# Mutating a minibinder against a Moraxella SirA family protein

The binder covers a surface of the Moraxella SirA family protein made of a helix and nearby loops. The helix displays methionine and leucine side chains bordered by lysines, while the loops offer a mix of polar groups, nonpolar side chains and exposed backbone.

Target sequence: MNLSISQHLQNLADFQHDWQMFAINLPNLGMDHLPTNLLPTNPLHIEQYVNGKNLTCPMPLLKLKMALKISTIGNAVYLTATDPNSTHDILAFCRHAGHMCYSTSVIDGKTCVIDGKVGNDKCEIFNFLIVKNS

Starting binder, a helical protein of 85 residues: SLVEEVEDFMEYLYEKIEELLEEVKDEELRQEVEYLLNQLEELMKFLEEYEEEEFSEEDLRWMLAYLESLHPQYREVYERFKEQQ

Computed backbone of the complex, before any changes:
């Protein structure tokens, strides 16, 4: 898969941490869930990053909506979240708005705070690539 | 106005959560109060980052729904605090 990343994102520590964990799984993903314009001669450009980790729904979605307002059609927003309800909300929004959305989860090596409580298990981070369609 | 409703509700909850944070000493319960405070601070930052006209009526209603979801979480934490007294 051909990807490019905006320069301003590459210096963000939170982006680098989240992206490293997510990108390990990208080569193993099925391509039938991605837009055909992502095929090998047209790289997907990641233009925006939304850090929605440790935020209750619908705050990650509100941040996504504002990021999409300034996003270029055909480019992607990369979003991370920890509230399990975020997946349903973001997928429903993208379906209604006509944006392509790929989502998966990864296990972070750190424990995280969920609903104000520190867990003993490693944190599940929900990852989204949202390709702006119009 | 809907913006004023969001701001009034946000300020009300912020004051209540701050008051509770000043009194809670149990570490686990304190982390839960700090989580709630962070949720409100993120909304405050979000509202400061954009001009009011950039928000649709739908956006503002989602902000109210967000605050409405935090209110019972505050009440639950407050009741557990009172039980420890």
């Amino acid at each position: 898969m051909n990807l490019s990343i905006s320069q301003h994102l590459q210096n963000l520590a939170d982006f680098q941490h989240d992206w490293q964990m997510f990108a390990i799984n990208l080569p193993n993903l099925g391509m039938d869930h991605l837009p055909t314009n992502l095929l090998p001669t047209n790289p997907l450009h990641i233009e925006q990053y939304v850090n929605g980790k440790n935020l209750t729904c619908p705050m990650p979605l509100l941040k996504l909506k504002m990021a999409l307002k300034i996003s270029t059609i055909g480019n992607a927003v990369y979003l991370t979240a920890t509230d399990p309800n975020s997946t349903h909300d973001i997928l429903a929004f993208c379906r209604h708005a006509g944006h392509m959305c790929y989502s998966t989860s990864v296990i972070d090596g750190k424990t995280c705070v969920i609903d104000g409580k520190v867990g003993n298990d490693k944190c599940e981070i929900f990852n989204f690539l949202i390709v702006k369609n119009s | 106005s809907l913006v004023e409703e969001v701001e009034d509700f946000m300020e009300y909850l912020y004051e209540k959560i701050e008051e509770l944070l000043e009194e809670v000493k149990d570490e686990e319960l304190r982390q839960e109060v700090e989580y709630l405070l962070n949720q409100l601070e993120e909304l405050m930052k979000f509202l400061e980052e954009y001009e009011e006209e950039e928000f649709s009526e739908e956006d503002l209603r989602w902000m109210l729904a967000y605050l409405e979801s935090l209110h019972p979480q505050y009440r639950e934490v407050y009741e557990r605090f009172k039980e420890q007294q």

All structures and outcomes here come from computation, and none from measurement.

At the start, the binder's second and third helices and the loop between them lie against target helix residues Met59 to Lys69. They also reach the target loops around Thr56 and Gly116. Each step mutates the best design so far and is compared with it.

Step 1. With L40V and W62A, the binder is predicted to hold the target more firmly. In helix 3, Trp62 lay against target Leu61, Leu62 and Lys65, whereas alanine touches only Leu62. Binder Leu43 now meets target Met59, and binder Asp59 meets target Leu62, so removing the bulky ring may let its neighbours settle closer. Position 40 makes no lasting target contact, though it could contribute indirectly. Both mutations are kept.

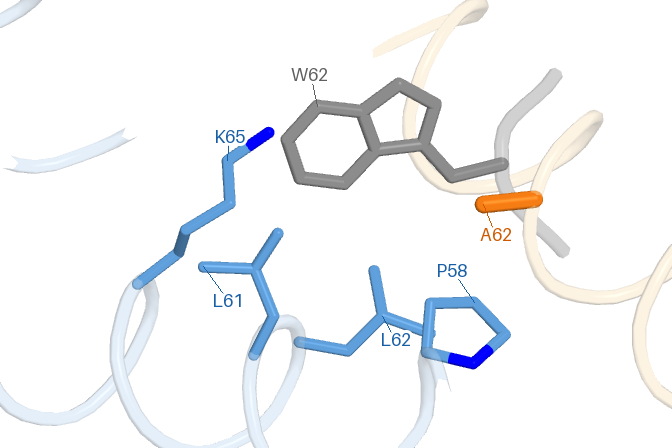
W62A beside target Pro58, Leu61, Leu62 and Lys65, with the old side chain gray, the new one orange and target residues blue. These views use one predicted model apiece and draw its polar contacts as dashes; only those that persist from model to model count as bonds in the text.

Step 2. Calculations indicate that Q31Y, N38R, F55Y and E58M strongly disfavor complex formation. Binder Tyr31 reaches target Val113 as well as Val118, and binder Tyr55 stays on target Met66. However, Arg38 and Met58 give up glancing contacts with target Asn54, Leu55 and Lys65, and binder Tyr66 leaves target Thr56. These modest changes do not explain so large a loss. The set is discarded.

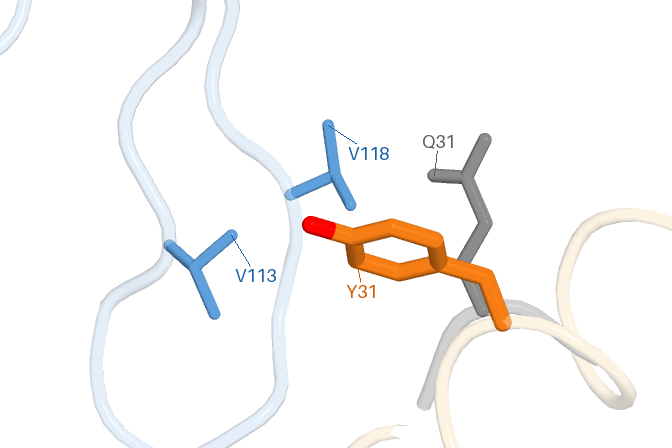
Q31Y beside target Val113 and Val118.

Step 3. Put simply, Y66M and L70H make the modelled binder stick more tightly. In helix 3, methionine preserves the tyrosine's packing against target Pro58 and Met59 but leaves Thr56. His70 takes over that threonine, adding a hydrogen bond where Leu70 had no stable contact, and binder Met63 gains target Leu62. The pair plausibly divides the work, matching a nonpolar chain to the nonpolar patch and a polar ring to the threonine. Both are carried forward.

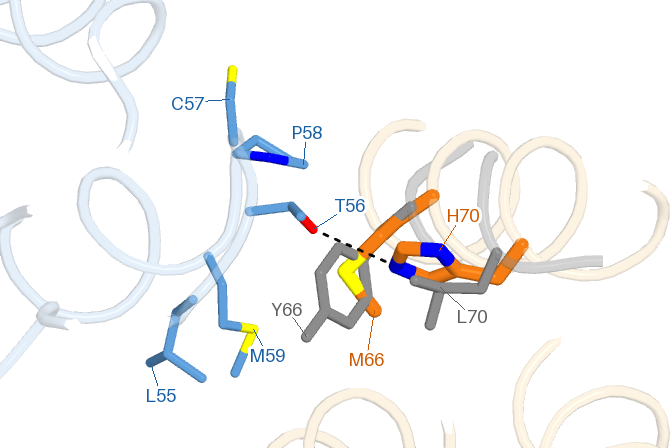
Y66M and L70H with target Thr56, Pro58 and Met59.

Step 4. The L43F, D59S variant is predicted to perform far worse than the best design so far. Binder Leu43 grazed target Met59, while binder Asp59 touched target Leu62 and formed a salt bridge with Lys65. The variant cannot be placed reliably on the target, so crowding by the phenylalanine or lost contact at the short serine remain guesses. Neither is kept.

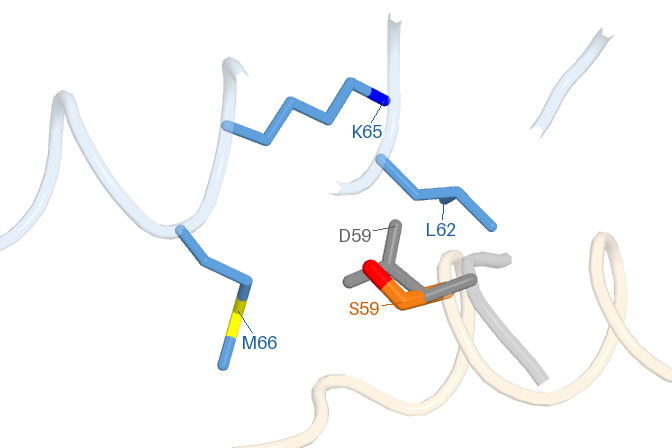
D59S near target Leu62, Lys65 and Met66.

Step 5. Y50H and D59Q have essentially no effect on predicted binding. In the binder's loop, His50 rests on target Met66 as tyrosine did. Gln59 keeps target Leu62 but loses the salt bridge to Lys65. Meanwhile binder Glu53 reaches target Met66 and pairs with Lys69, which loses its hydrogen bond to binder Glu54. The Lys65 bridge therefore seems dispensable, or at least replaceable. The best design so far stands.

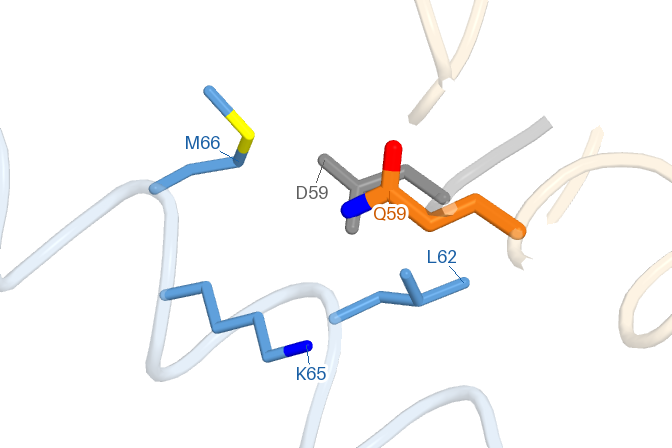
D59Q near target Leu62, Lys65 and Met66.

Step 6. With Y50G, A62R, M63E and R80V, the binder is expected to hold the target far less firmly. Binder Tyr50, Ala62 and Met63 covered target Met66, Pro58 and Leu62 respectively, and binder Arg80 sat near target Lys117. No trustworthy arrangement emerges for the variant, which is dropped. Stripping away the loop's ring and putting a carboxylate against leucine are both plausible costs.

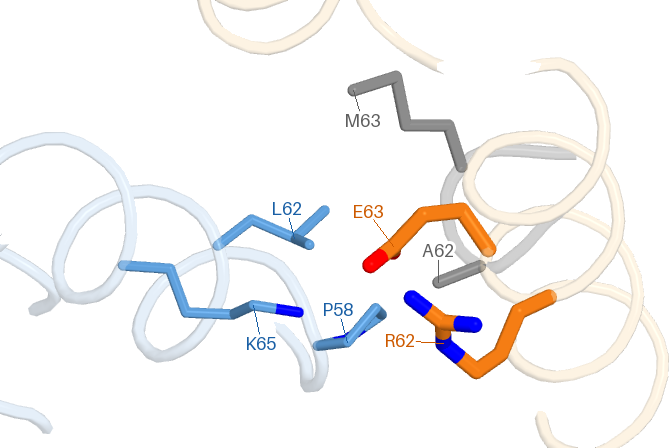
M63E and A62R laid onto the earlier design's pose, with target Pro58, Leu62 and Lys65.

Step 7. Calculations indicate that E28N, N38E, Y50K and E54F disfavor complex formation. Glu54 used its backbone to hydrogen-bond to target Lys69, whereas Phe54 leans on target Met66 and Lys69. Binder Lys50 still touches that methionine, but binder Phe55 loses it, so the new ring may simply displace an existing one. Glu38 settles against target Leu55, and position 28 remains out of contact. None is retained.

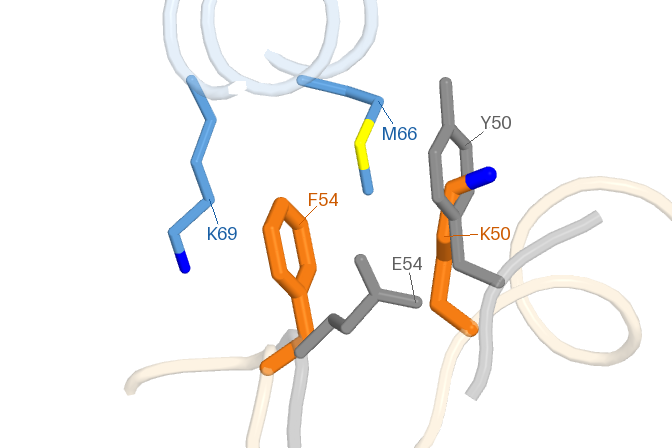
E54F and Y50K beside target Met66 and Lys69.

Step 8. F46W, E54R, Q73S and R80Q make the modelled binder stick much less tightly. In helix 2, Phe46 nestled among target Met59, Leu62, Lys63 and Met66, where tryptophan may be too large. The other positions lay at the margins, near target Lys69, Asp115 and Lys117. Without a dependable model of this complex the cause stays uncertain, and the set is rejected.

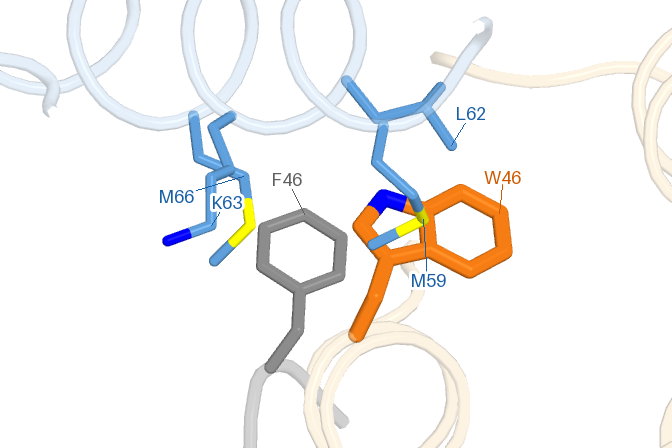
F46W among target Met59, Leu62, Lys63 and Met66.

Step 9. The E42D, R80M variant is computed to perform on par with the best design so far. In helix 2, the shorter Asp42 still touches target Leu55 and pairs with Lys63, suggesting that either acid serves. Met80 removes a positive charge near target Lys117 without evident benefit, so that repulsion is probably mild. Neither mutation is adopted.

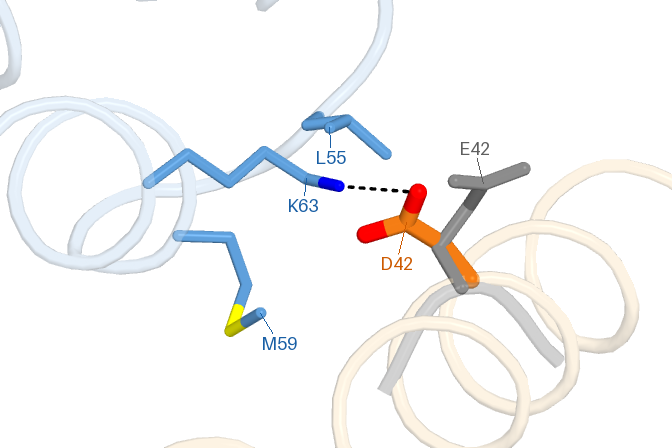
E42D with target Leu55, Met59 and Lys63.

Step 10. E32N, Q39N, F55H and M66Y greatly weaken predicted binding. Asn39 preserves the glutamine's hydrogen bonds to the target backbone at Asn54 and Thr56. Asn32 trades contact with target Lys117 for backbone bonds at Gly116 and Val118, and His55 stays on target Met66. The restored binder Tyr66, however, bonds to target Thr56, and binder His70 loses that residue entirely. Competition for the threonine may contribute to the loss. The set is discarded.

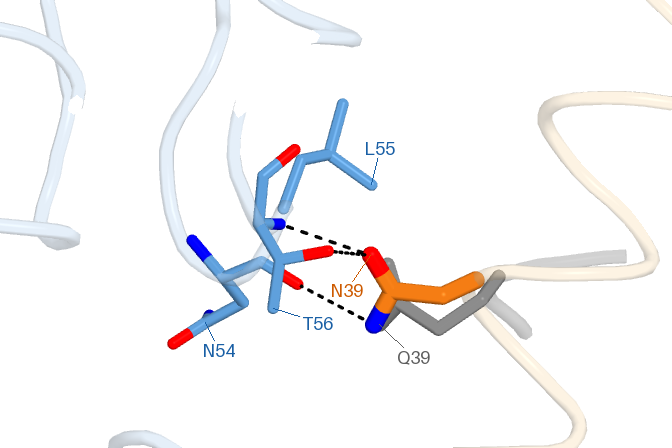
Q39N beside target Asn54, Leu55 and Thr56.

Step 11. With Y35G, E42F, F46L and E54D, the binder is predicted to hold the target much less firmly. Gly35 abandons the tyrosine's packing on target Thr56, Val113, Asp115 and Gly116, and Leu46 reaches only target Leu62. Phe42 adds packing but forfeits the salt bridge to target Lys63, while binder His70 loses its hydrogen bond. A new salt bridge from Asp54 to target Lys69 apparently cannot offset so much damage along helix 2. Nothing is kept.

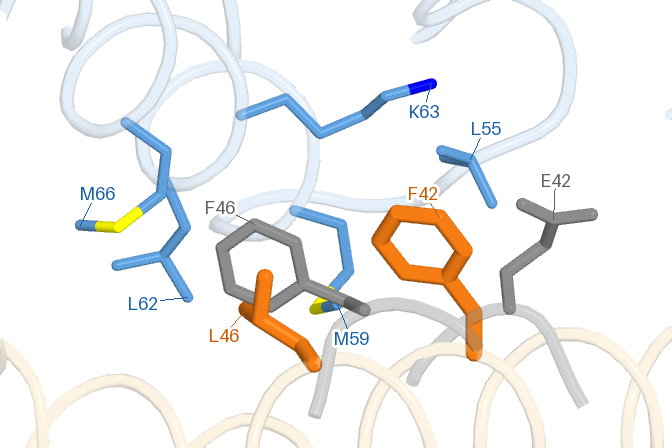
F46L and E42F with target Leu55, Met59, Leu62, Lys63 and Met66.

Step 12. Calculations indicate that F55Y and R80H are about neutral toward complex formation. Tyr55 covers target Met66 as phenylalanine did, and His80 has no lasting contact where arginine approached target Lys117. Nearby packing shifts a little. Tolerance of tyrosine here suggests that the loss in step 2 owed more to the other mutations. The best design so far is unchanged.

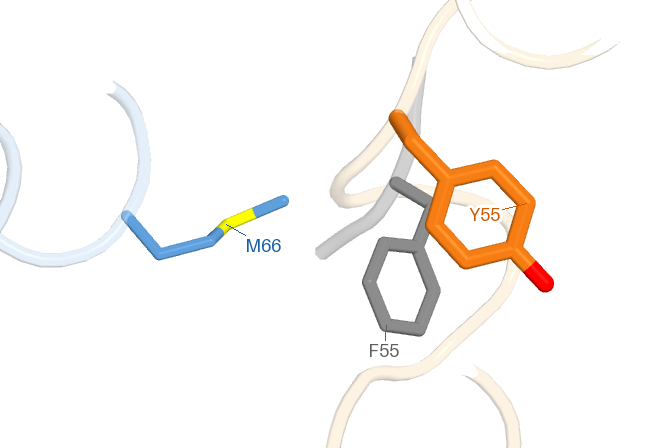
F55Y beside target Met66.

Step 13. E28D, N38S, E42Q and M63V make the modelled binder stick less tightly. Gln42 still touches target Leu55 but lacks the charge to pair with Lys63, a pairing that aspartate preserved. Val63 only brushes target Pro58 and Leu62, where the longer methionine packed against the leucine. Asp28 and Ser38 have no stable target partners. Lost charge and lost reach are both reasonable explanations, and the set is dropped.

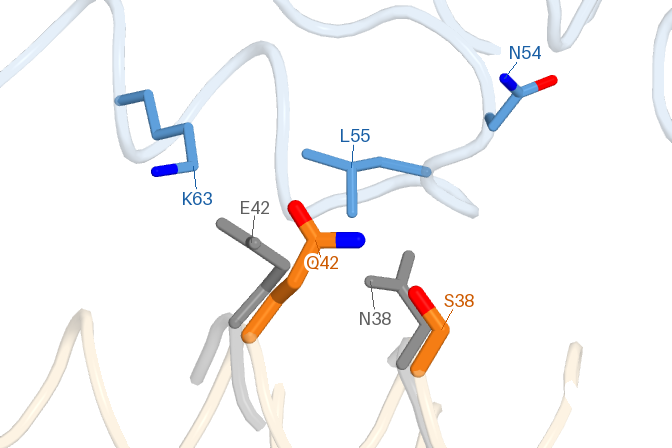
E42Q and N38S near target Asn54, Leu55 and Lys63.

Step 14. The L43N, Y50R, E54N, F55Q variant is predicted to perform far worse than the best design so far. Binder Tyr50 and Phe55 covered target Met66, binder Leu43 skimmed target Met59, and binder Glu54 bonded to target Lys69. The new contacts cannot be modelled with confidence, but such polar replacements probably make poor partners for the methionines. None is carried forward.

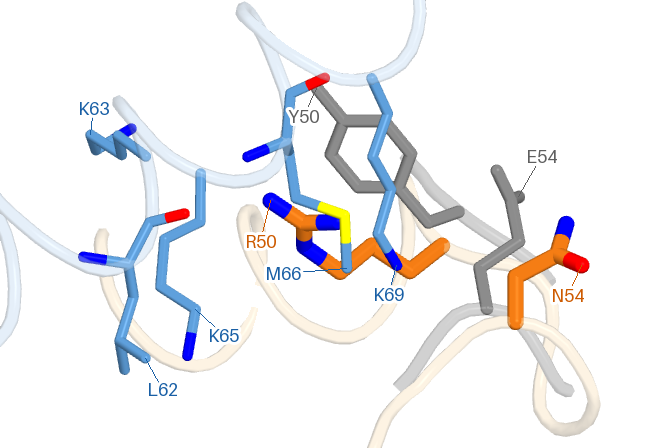
E54N and Y50R laid onto the earlier design's pose, with target Lys65, Met66 and Lys69.

Step 15. I17V, Y35F, S69R and P72A improve predicted binding. In helix 3, the long Arg69 hydrogen-bonds to the backbone of target Cys57, where serine made no steady contact. Phe35 leaves target Val113 but keeps Thr56, Asp115 and Gly116, so the hydroxyl seems unnecessary. Binder Glu53 gains target Met66 and a salt bridge to Lys69, as binder Glu54 loses its backbone bond. Val17 and Ala72 do not engage the target. The arginine is an appealing explanation, but its share cannot be separated. All four are kept.

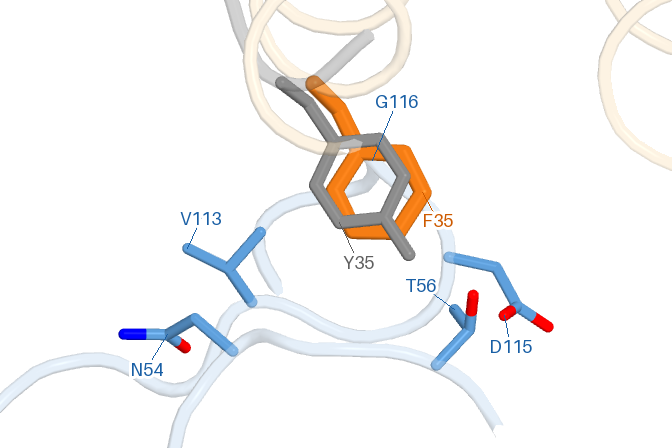
Y35F with target Thr56, Val113, Asp115 and Gly116.

Step 16. With F46H and M63Q, the binder is expected to hold the target far less firmly. Both original side chains pressed on target Leu62, and Phe46 also met target Met59, Lys63 and Met66. The variant finds no convincing placement and is rejected. Since the replacements are roughly similar in size but more polar, this patch probably needs hydrophobic partners.

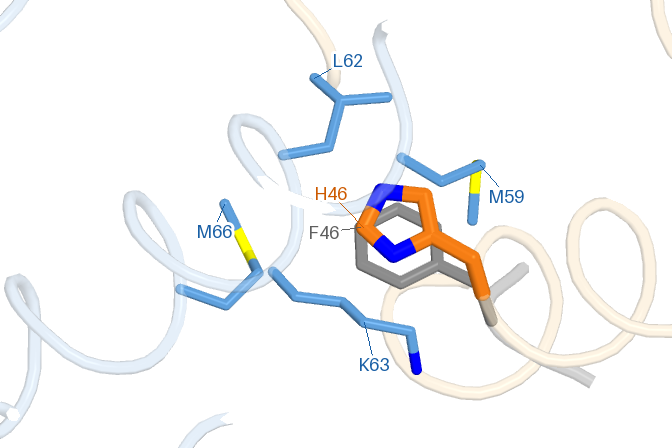
F46H laid onto the earlier design's pose, with target Met59, Leu62, Lys63 and Met66.

Step 17. Calculations indicate that A62R and M66L are roughly neutral toward complex formation. Arg62 keeps target Pro58 and adds a salt bridge to Asp89. Leu66 retains target Pro58 and Met59 and picks up Thr56, which binder Phe35 loses. Binder Glu32 gains a salt bridge while Glu53 loses its own, so the changes may cancel. Arginine evidently can fit at position 62, making it a less likely culprit in step 6. Neither mutation is adopted.

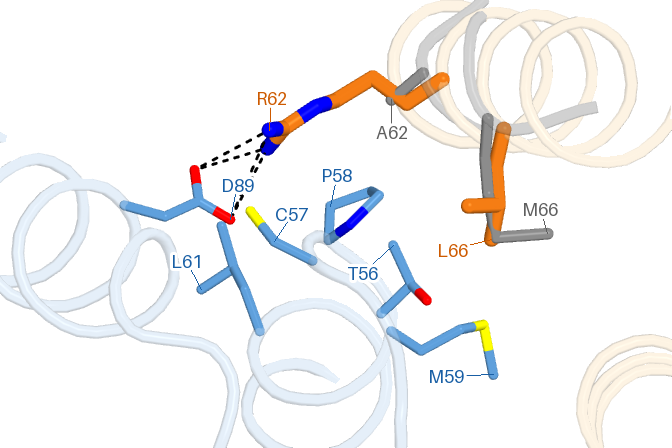
M66L and A62R with target Thr56, Pro58, Met59 and Asp89.

Step 18. V33I, F46I, A62Q and M66L make the modelled binder stick less tightly. Ile46 touches only target Lys63, and Leu66 shifts from target Pro58 and Met59 to Thr56. Gln62 keeps target Pro58, and Ile33 stays out of contact. Binder Arg69 gains a salt bridge to target Asp115, while binder Gln39 loses a hydrogen bond to target Thr56. Thinner coverage of the nonpolar patch is the likely cost, as with Leu46 in step 11. The set is discarded.

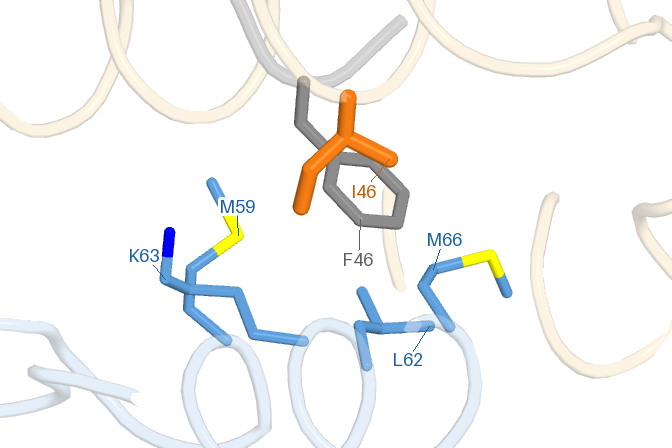
F46I among target Met59, Leu62, Lys63 and Met66.

The best design overall comes from step 15 and carries I17V, Y35F, L40V, W62A, Y66M, S69R, L70H and P72A. It is predicted to bind far better than the starting design, and its interface is modelled with confidence.

Final sequence: SLVEEVEDFMEYLYEKVEELLEEVKDEELRQEVEFLLNQVEELMKFLEEYEEEEFSEEDLRAMLAMLERHHAQYREVYERFKEQQ

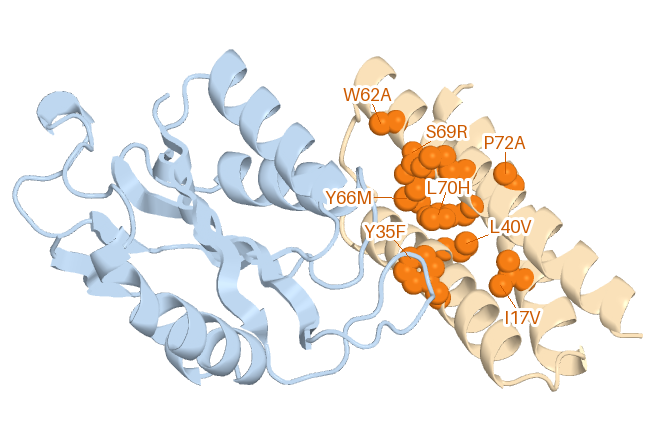
The final complex, with the target pale blue, the binder pale orange and side chains that differ from the start as orange spheres.

What does this target want from a binder? Because mutations came in groups, preferences at single positions are inferences. The predictions chiefly favor hydrophobic cover for target Pro58, Met59, Leu62 and Met66. On the binder, that means phenylalanine at 46, supported by Leu43, Met63 and methionine or leucine at 66, with rings at loop positions 50 and 55. At binder position 62, alanine is favored over the original tryptophan, and arginine is tolerated.

Along the target's loops, the predictions favor an aromatic ring at binder position 35 and hydrogen bonds from binder Gln39, Arg69 and His70 to target Asn54, Thr56 and Cys57. An acid is preferred at binder position 42, near target Lys63, although the final model shows only its packing on Leu55. The charges at binder positions 59 and 80 appear more negotiable. The changes to avoid are replacing binder Phe46, making the hydrophobic contacts strongly polar, cutting contact rings down to glycine, and displacing binder His70 from target Thr56.